# Designing a minibinder against an Asp23/Gls24 family protein

The target is an Asp23/Gls24 family envelope stress response protein from Eubacteriales, or possibly one domain of it. Its binding site combines an exposed β-strand with the face of a neighboring helix.

Target sequence: MIKMENNNGEILISNEVLANIVGHAANECFGVAGMAHKSTADGIVALLKKDGYDKGVKVGATDDKLNIELHIVVTYGTPLQALCDSIIEKVKYQVEEMTGFEVGEITIYVDRMDV

Starting minibinder, 94 residues: SSNFFNRPEGALPSIKIKRDPADGTYYIEFEFKVPGADEEDVEEIVDELRADPDLSHVDISSEVDGDTATIRLERVRSKNIDKVVDIVVEMLRQ

Predicted complex (target, then binder):
Amino acid sequence: MIKMENNNGEILISNEVLANIVGHAANECFGVAGMAHKSTADGIVALLKKDGYDKGVKVGATDDKLNIELHIVVTYGTPLQALCDSIIEKVKYQVEEMTGFEVGEITIYVDRMDV
Amino acid sequence: SSNFFNRPEGALPSIKIKRDPADGTYYIEFEFKVPGADEEDVEEIVDELRADPDLSHVDISSEVDGDTATIRLERVRSKNIDKVVDIVVEMLRQ
């Protein structure tokens, strides 16, 4: 649960809801082949199915801002400057619009590049 | 090139990218397997990055821990992200 204040007082939102918002927003960006999960046992990176996107995302709160970590697989050759700008803008916009929470840091892990 | 990548699945670097909201520059971290722990190959990549005039103000460090190599770049300007990635990936393919 993330507890933060907005214009109407304190709000509680589950980490899973936030993670799904972020995961779907990131997966809509051009060049993102999918959300990723990296196994700690063998290091294999698997693409997450649509109903598991939250597992590629971690959300926390620091200083009244949401900090977001997201794990993706990208298509090799995608301009990463444009990809990073697109993800950050879209994720920040959708999270702030849907929740009223301010987004702080967004960390992008490119766990795998697909040909 | 084959020095850095022994197997197709584990051969490609993973990349951590974080934008500093204060100045818009990026922290970029590459992590990849270096079987046989060839520190000279990692330093060659770092030297190539440091030699680029557009990256002269970027703080670059590296480490090798077991079979894992890490290269960290701080204060990378947005316009140079793809250059950094291209240098590292191309060096790893040699």
């Amino acid at each position: 649960m993330i507890k933060m204040e907005n214009n109407n007082g304190e709000i509680l939102i589950s980490n899973e809801v936030l993670a799904n918002i972020v995961g779907h927003a990131a997966n809509e960006c051009f060049g993102v082949a999918g959300m990723a999960h990296k196994s700690t046992a063998d290091g294999i990176v698997a693409l997450l199915k649509k109903d598991g996107y939250d597992k590629g995302v971690k959300v926390g709160a620091t200083d009244d801002k949401l900090n977001i970590e997201l794990h993706i697989v990208v298509t090799y050759g995608t301009p990463l400057q444009a990809l990073c700008d697109s993800i950050i803008e879209k994720v920040k916009y959708q999270v702030e619009e849907m929740t009223g929470f301010e987004v702080g840091e967004i960390t992008i892990y490119v766990d795998r590049m697909d040909v | 090139s084959s020095n850095f990548f022994n197997r197709p699945e584990g051969a490609l670097p993973s990349i951590k990218i974080k934008r500093d909201p204060a100045d818009g520059t990026y922290y970029i971290e590459f992590e990849f397997k270096v079987p046989g722990a060839d520190e000279e190959d990692v330093e060659e990549i770092v030297d190539e990055l440091r030699a680029d005039p557009d990256l002269s103000h970027v703080d670059i460090s590296s480490e090798v821990d077991g079979d894992t190599a890490t290269i960290r770049l701080e204060r990378v300007r947005s316009k140079n992200i793809d250059k950094v990635v291209d240098i590292v990936v191309e060096m790893l393919r040699q």

The binder's first strand pairs with the target's, through backbone hydrogen bonds from binder Ile15 and Ile17 to target Val110 and Ile108. Its second strand and second helix meet the target helix around Leu80, Cys84 and Ile88.

All structures and binding outcomes here are computer predictions from a model's assessment of the interface, not measurements. Each variant mutates the best design so far and is compared with it.

## 1. R19K

Arg19, on the binder's first strand, rests against target Ile88. Swapping it for lysine leaves predicted binding about the same, so arginine stays. Lysine keeps the Ile88 contact, probably because both side chains offer a long hydrocarbon stem.

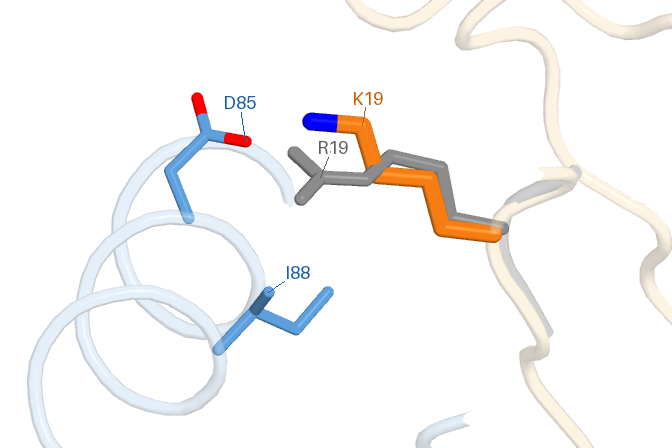
R19K near target Asp85 and Ile88, with the old side chain in gray, the new one in orange and target residues in blue. The close-ups each come from a single predicted structure, whose polar contacts are dashed; a bond that most other predictions lack is treated as absent in the text.

## 2. K18E

Next door, binder Lys18 only grazes target Glu105, Ile106 and Thr107. Glutamate here is predicted to weaken binding and is dropped. It gains a hydrogen bond to Thr107 but brings a negative charge close to Glu105, and that repulsion likely outweighs the gain.

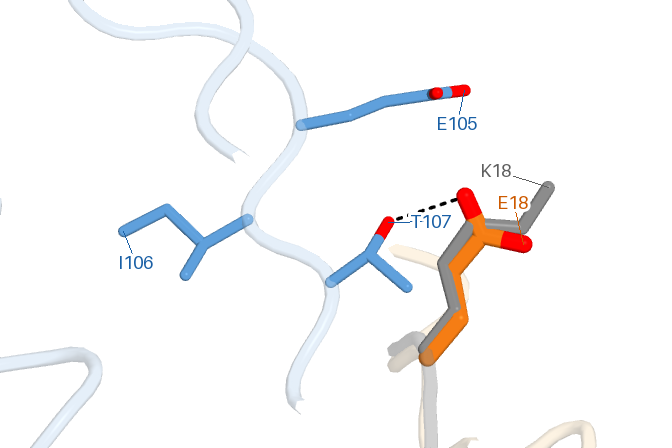
K18E beside target Glu105, Ile106 and Thr107.

## 3. K16S + K18N

Two first-strand lysines become shorter, neutral residues: Lys16, which lies against target Thr107 and Tyr109, and the lightly engaged Lys18. The result is a far poorer predicted binder, and both lysines stay.

Binder Ser16 reaches only Tyr109, Asn18 hydrogen-bonds to Thr107, and the binder shifts its position. Reduced packing or lost positive charge could be responsible, but the two mutations cannot be judged separately.

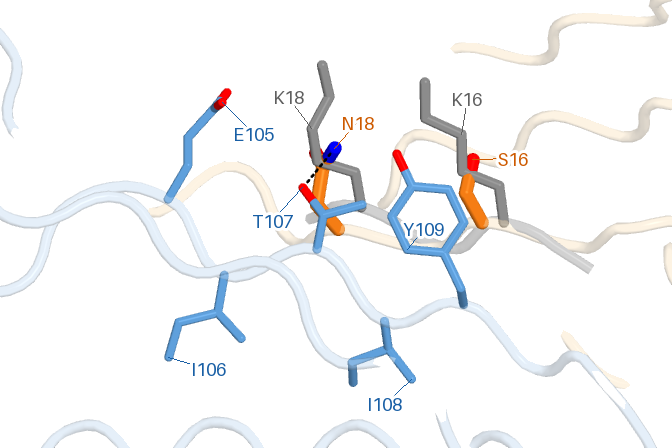
K16S + K18N along target Glu105, Ile106, Thr107, Ile108 and Tyr109.

## 4. I15A + D82L + V89E

Binder Ile15 pairs with target Val110 and touches Met113. On the binder's second helix, Asp82 sits against target Pro79 and Leu80 and hydrogen-bonds to the backbone of Leu80 and Gln81, while binder Val89 skims target Tyr76.

Together, the mutations are predicted to destabilize the complex severely, and none is kept. The binder can no longer be placed reliably, so its new contacts are unknown. Trimming a hydrophobic side chain, removing hydrogen bond acceptors and adding a charge could each contribute.

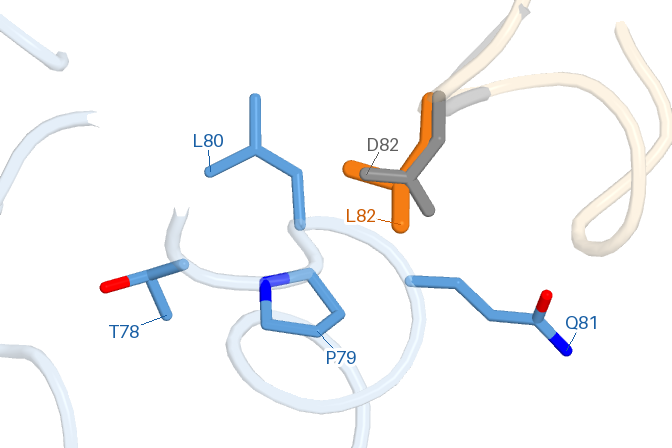
D82L laid onto the earlier design's pose, near target Thr78, Pro79, Leu80 and Gln81.

## 5. I17F

Ile17, within the binder's pairing strand, bonds to the backbone of target Ile108 and touches Cys84. Phenylalanine is predicted to strengthen binding, making this the best design so far. It preserves both interactions and also reaches target Val110. The larger ring seems to fill the space between the target's helix and strand more completely.

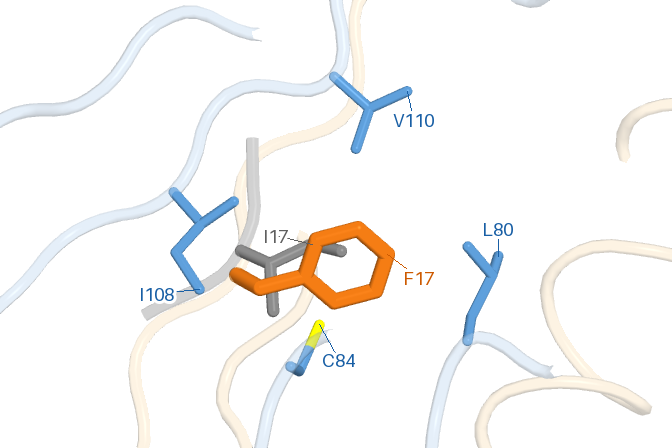
I17F among target Leu80, Cys84, Ile108 and Val110.

## 6. E9R + Y26R + S78A

Tyr26, on the binder's second strand, lies across target Cys84 and Ile88 and hydrogen-bonds to Asp85. Binder Glu9, in a loop, has no lasting contact, and Ser78, on the second helix, brushes target Gln81 and Asp85.

Predicted binding weakens sharply, and the variant is discarded. No dependable bound arrangement emerges. Losing tyrosine's ring and hydroxyl is a plausible cause, though the other mutations may share the blame.

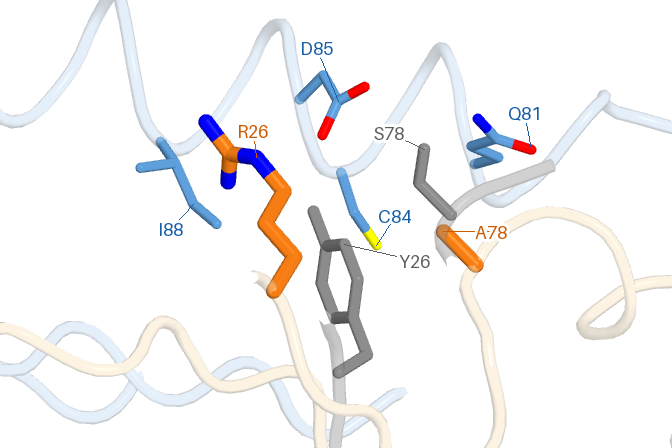
Y26R + S78A with target Gln81, Cys84, Asp85 and Ile88.

## 7. F5L + S14Q + K79R

Binder Phe5 sits in a loop with no stable target contact. Ser14 on the first strand lightly touches target Tyr109, Val110 and Asp111, and Lys79 on the second helix just reaches target Gln81. This combination is predicted to stabilize the complex, and all three mutations carry forward.

Binder Gln14 now leans on Tyr109 and hydrogen-bonds to Asp111, while Leu5 and Arg79 engage no more than their predecessors. Binder Tyr26 also gains a bond to the backbone of target Asp85. Glutamine's longer reach is the most visible explanation, but it is not tested alone.

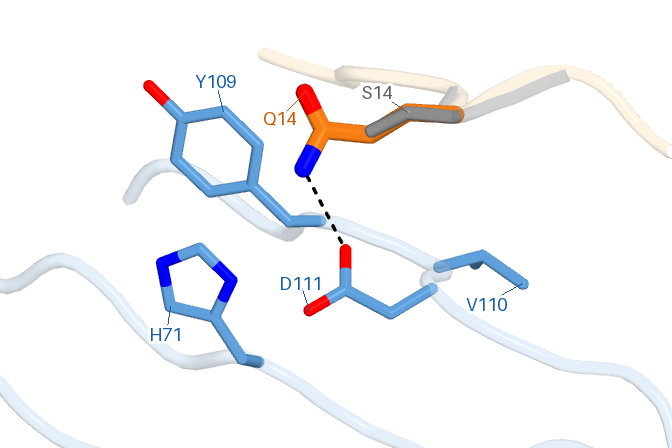
S14Q near target His71, Tyr109, Val110 and Asp111.

## 8. R79Q

The binder's new Arg79 makes only glancing contact with target Gln81. Glutamine gives an equivalent predicted binder, so arginine remains. The contact is still marginal, suggesting that this position's charge matters little.

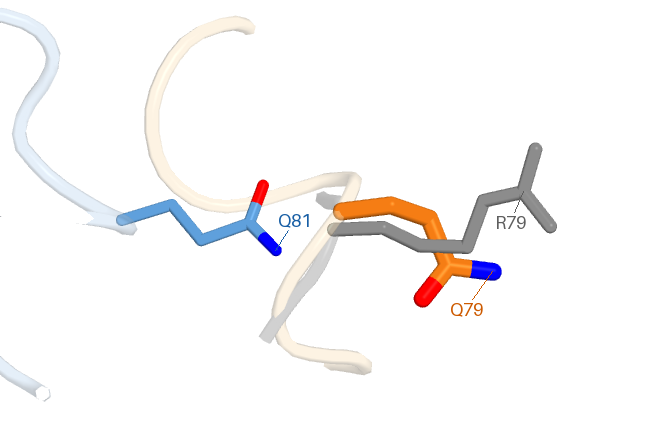
R79Q beside target Gln81.

## 9. E9W + Q14H + K16R

Binder Glu9 has no regular partner, Gln14 engages target Tyr109 and Asp111, and binder Lys16 rests on target Thr107 and Tyr109. Changing all three is predicted to weaken binding, and the variant is set aside.

Trp9 finds target Met113 and Arg16 keeps lysine's contacts, but His14 loses its hold on the target. The stiffer histidine may be unable to reproduce glutamine's geometry, although its effect is not isolated.

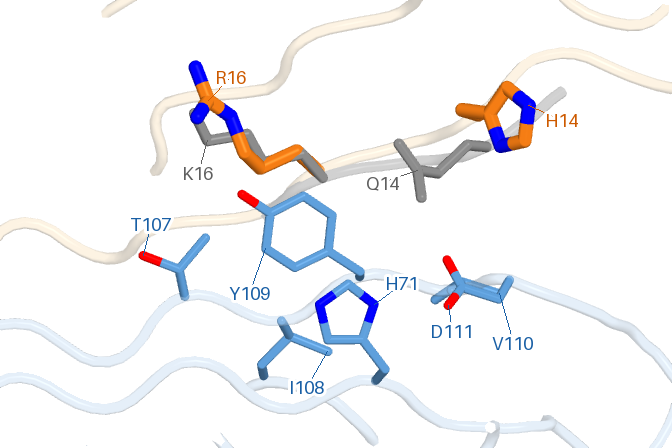
Q14H + K16R with target His71 and the stretch from Thr107 to Asp111.

## 10. S78N

Binder Ser78 sits at the fringe of target Gln81 and Asp85. With asparagine, the predicted stability of the complex is essentially unchanged, and serine stays. Asn78 nestles against Gln81 and hydrogen-bonds to its backbone and to Asp85. Such bonds may merely replace ones these polar groups would make with water.

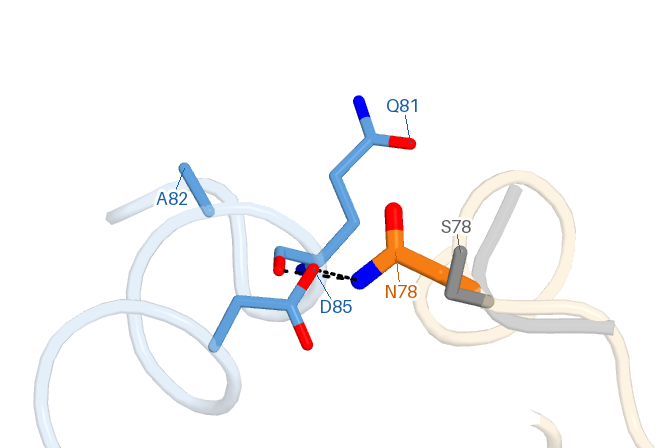
S78N near target Gln81, Ala82 and Asp85.

## 11. L12F + Q14R + R19E

Binder Leu12, in a loop, touches target Met113, and binder Gln14 meets target Tyr109 and Asp111. By now, binder Arg19 forms salt bridges with target Asp85 and Glu89 besides touching Ile88. The variant neither strengthens nor weakens predicted binding appreciably, and is not adopted.

Phe12 spreads over the target from Val110 to Met113. Arg14 keeps the Tyr109 contact, forms a salt bridge with Asp111 and hydrogen-bonds to target His71. However, Glu19 trades the salt bridges for a like charge near Asp85, and binder Tyr26 loses its bond to that residue's backbone. Gains and losses may cancel.

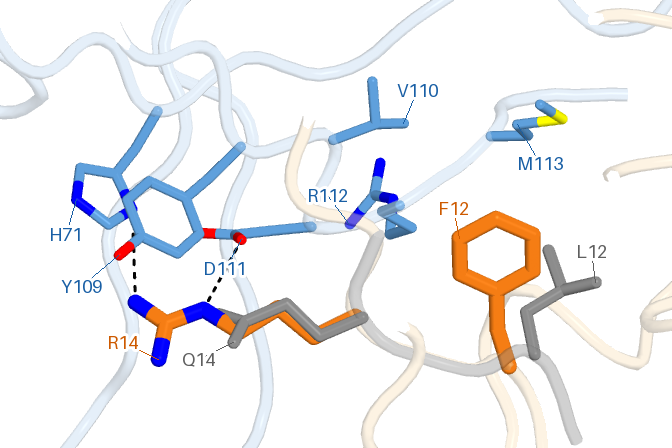
L12F + Q14R with target His71 and the stretch from Tyr109 to Met113.

## 12. P13E + K16I

On the binder's first strand, Pro13 grazes target Val110, while Lys16 contacts target Thr107 and Tyr109. The pair yields a better predicted binder and becomes the best design so far.

Glu13 forms a salt bridge with target Lys38, and Ile16 sits against Tyr109. The charge pair may help, as may isoleucine's preference for β-strands and the removal of a proline, which fits strands poorly. Neither mutation can take sole credit.

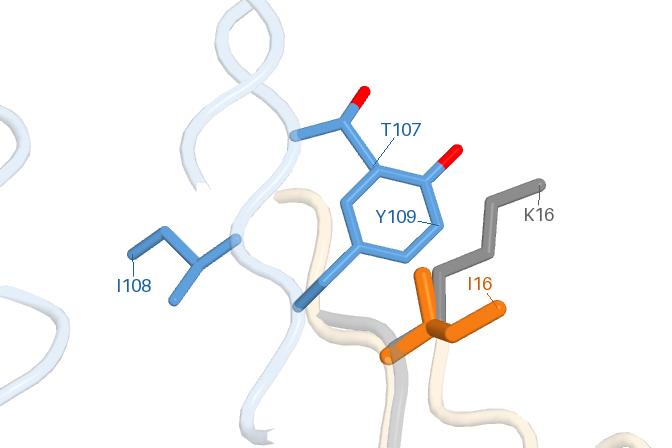
K16I beside target Thr107, Ile108 and Tyr109.

## 13. S1Y + F17W

Ser1, at the binder's tip, has no persistent contact, while Phe17 fits against target Cys84 and Val110. These mutations are predicted to destabilize the complex greatly, and both are rejected.

Tyr1 scarcely reaches target Val115. Trp17 keeps the backbone pairing and touches target Leu80, Leu83, Cys84, Ile108 and Val110. These broader contacts do not explain the loss. Tryptophan may be too bulky to fit without strain, though a role for Tyr1 cannot be excluded.

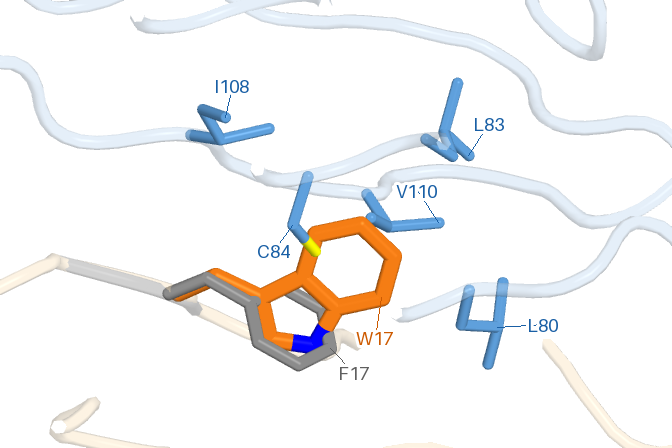
F17W among target Leu80, Leu83, Cys84, Ile108 and Val110.

## 14. I81L

Ile81, on the binder's second helix, presses against target Leu80. Predicted binding holds steady with leucine, so isoleucine is retained. Leu81 touches target Cys84 as well as Leu80, but either hydrophobic shape appears adequate here.

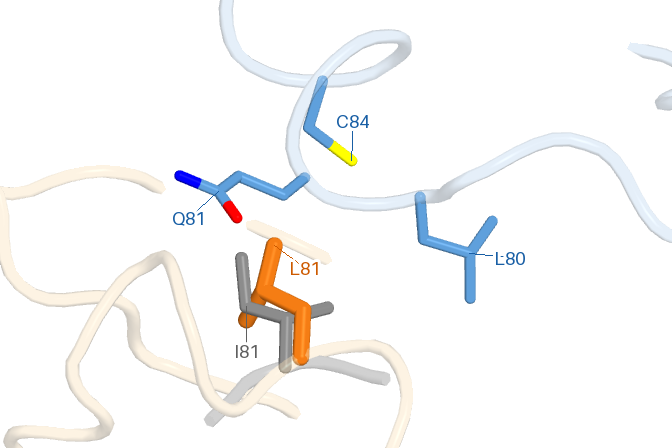
I81L near target Leu80, Gln81 and Cys84.

## 15. E13A + R19V + S78N

Binder Glu13 pairs with target Lys38, and binder Arg19 bridges to target Asp85 and Glu89 while touching Ile88. Binder Ser78 now hydrogen-bonds to Asp85 too. Replacing them gives a comparable predicted binder, and the best design so far stands.

The salt bridges vanish, as do binder Tyr26's bonds to Asp85. In exchange, Ala13 makes a backbone hydrogen bond to Lys38, Val19 keeps the Ile88 contact and pairs with the backbone of target Ile106, and Asn78 meets target Gln81. Longer strand pairing and added packing from binder Lys18 and Pro21 may offset the losses.

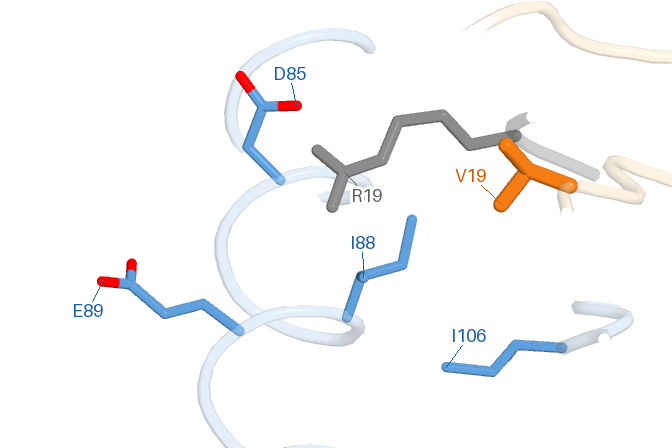
R19V with target Asp85, Ile88, Glu89 and Ile106.

## 16. R79L + D82L

Binder Arg79 skims target Gln81, while binder Asp82 hydrogen-bonds to the backbone of target Leu80 and Gln81. Two leucines here are predicted to weaken binding drastically, and neither is kept.

Leu79 makes no lasting contact. Leu82 still touches target Pro79 and Leu80 but cannot form the hydrogen bonds, and binder Ile81 loses contact with Leu80. Aspartate probably caps the start of the target helix, where exposed backbone NH groups need an acceptor. Both variants containing D82L fare very poorly, though neither tests it alone.

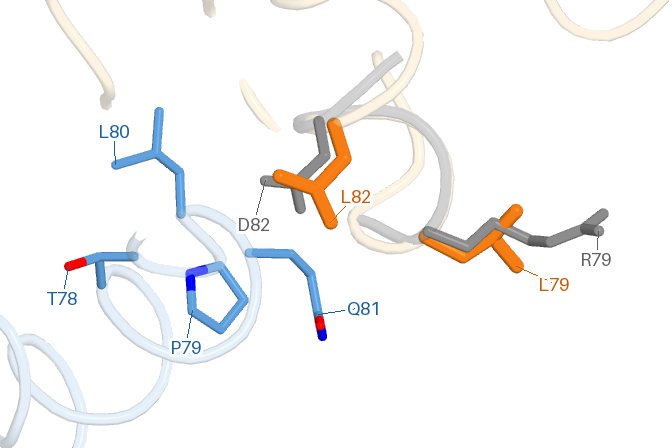
R79L + D82L near target Thr78, Pro79, Leu80 and Gln81.

## 17. F17I

Binder Phe17, in contact with target Cys84 and Val110, reverts to isoleucine. The reversal is predicted to destabilize the complex, so phenylalanine stays. Ile17 keeps the backbone pairing and the Cys84 contact but misses Val110, and binder Tyr26 loses its bond to the backbone of target Asp85. As in variant 5, the ring appears to fill this space better.

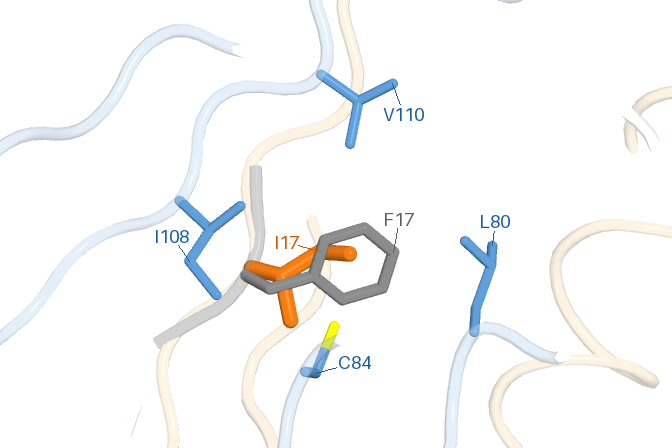
F17I among target Leu80, Cys84, Ile108 and Val110.

## The final design

The best design overall is variant 12, which carries F5L + P13E + S14Q + K16I + I17F + K79R. It is a far better predicted binder than the starting design, and its interface is modelled with confidence.

Final sequence: SSNFLNRPEGALEQIIFKRDPADGTYYIEFEFKVPGADEEDVEEIVDELRADPDLSHVDISSEVDGDTATIRLERVRSRNIDKVVDIVVEMLRQ

In its complex, the binder's opening loop also joins in, with Phe4 against target Met113 and Leu5 against target Val110, Asp111 and Arg112. Binder Lys18 forms a salt bridge with target Glu105.

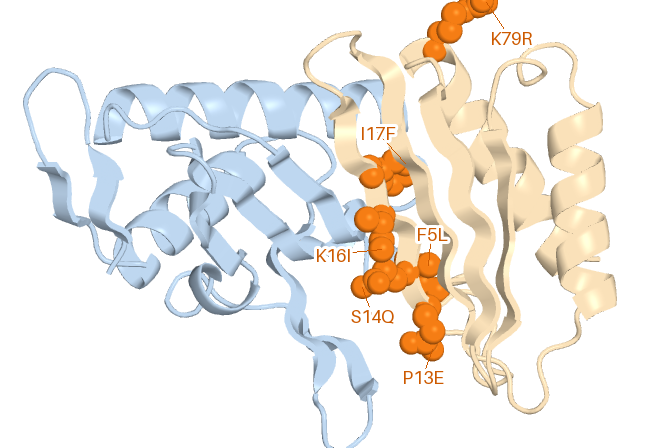
The final complex, with the target in pale blue, the binder in pale orange and side chains that differ from the start as orange spheres.

## What this target wants from a binder

The predictions favor a binder strand whose positions 15 and 17 pair with the backbone of target Val110 and Ile108. The clearest side-chain preference is phenylalanine at 17, spanning target Cys84 and Val110. Supported only in combinations are glutamate at 13 facing target Lys38, a long hydrogen bond donor at 14 for target Asp111, and isoleucine at 16 against target Tyr109.

Along the target helix, the favored designs keep binder Tyr26 over target Cys84 and Ile88, hydrophobic residues at 81 and 85 against target Leu80, and binder Asp82 as a likely helix cap. Binder positions 19, 78 and 79 look more permissive.

The predictions argue against a negative charge at binder position 18, next to target Glu105. Combined mutations also warn against tryptophan at 17, shortening 16 and 18 together, and replacing Tyr26 or Asp82. Extra contacts alone do not reliably improve predicted binding, so the side chain's size, charge and hydrogen bonding should match the patch it faces.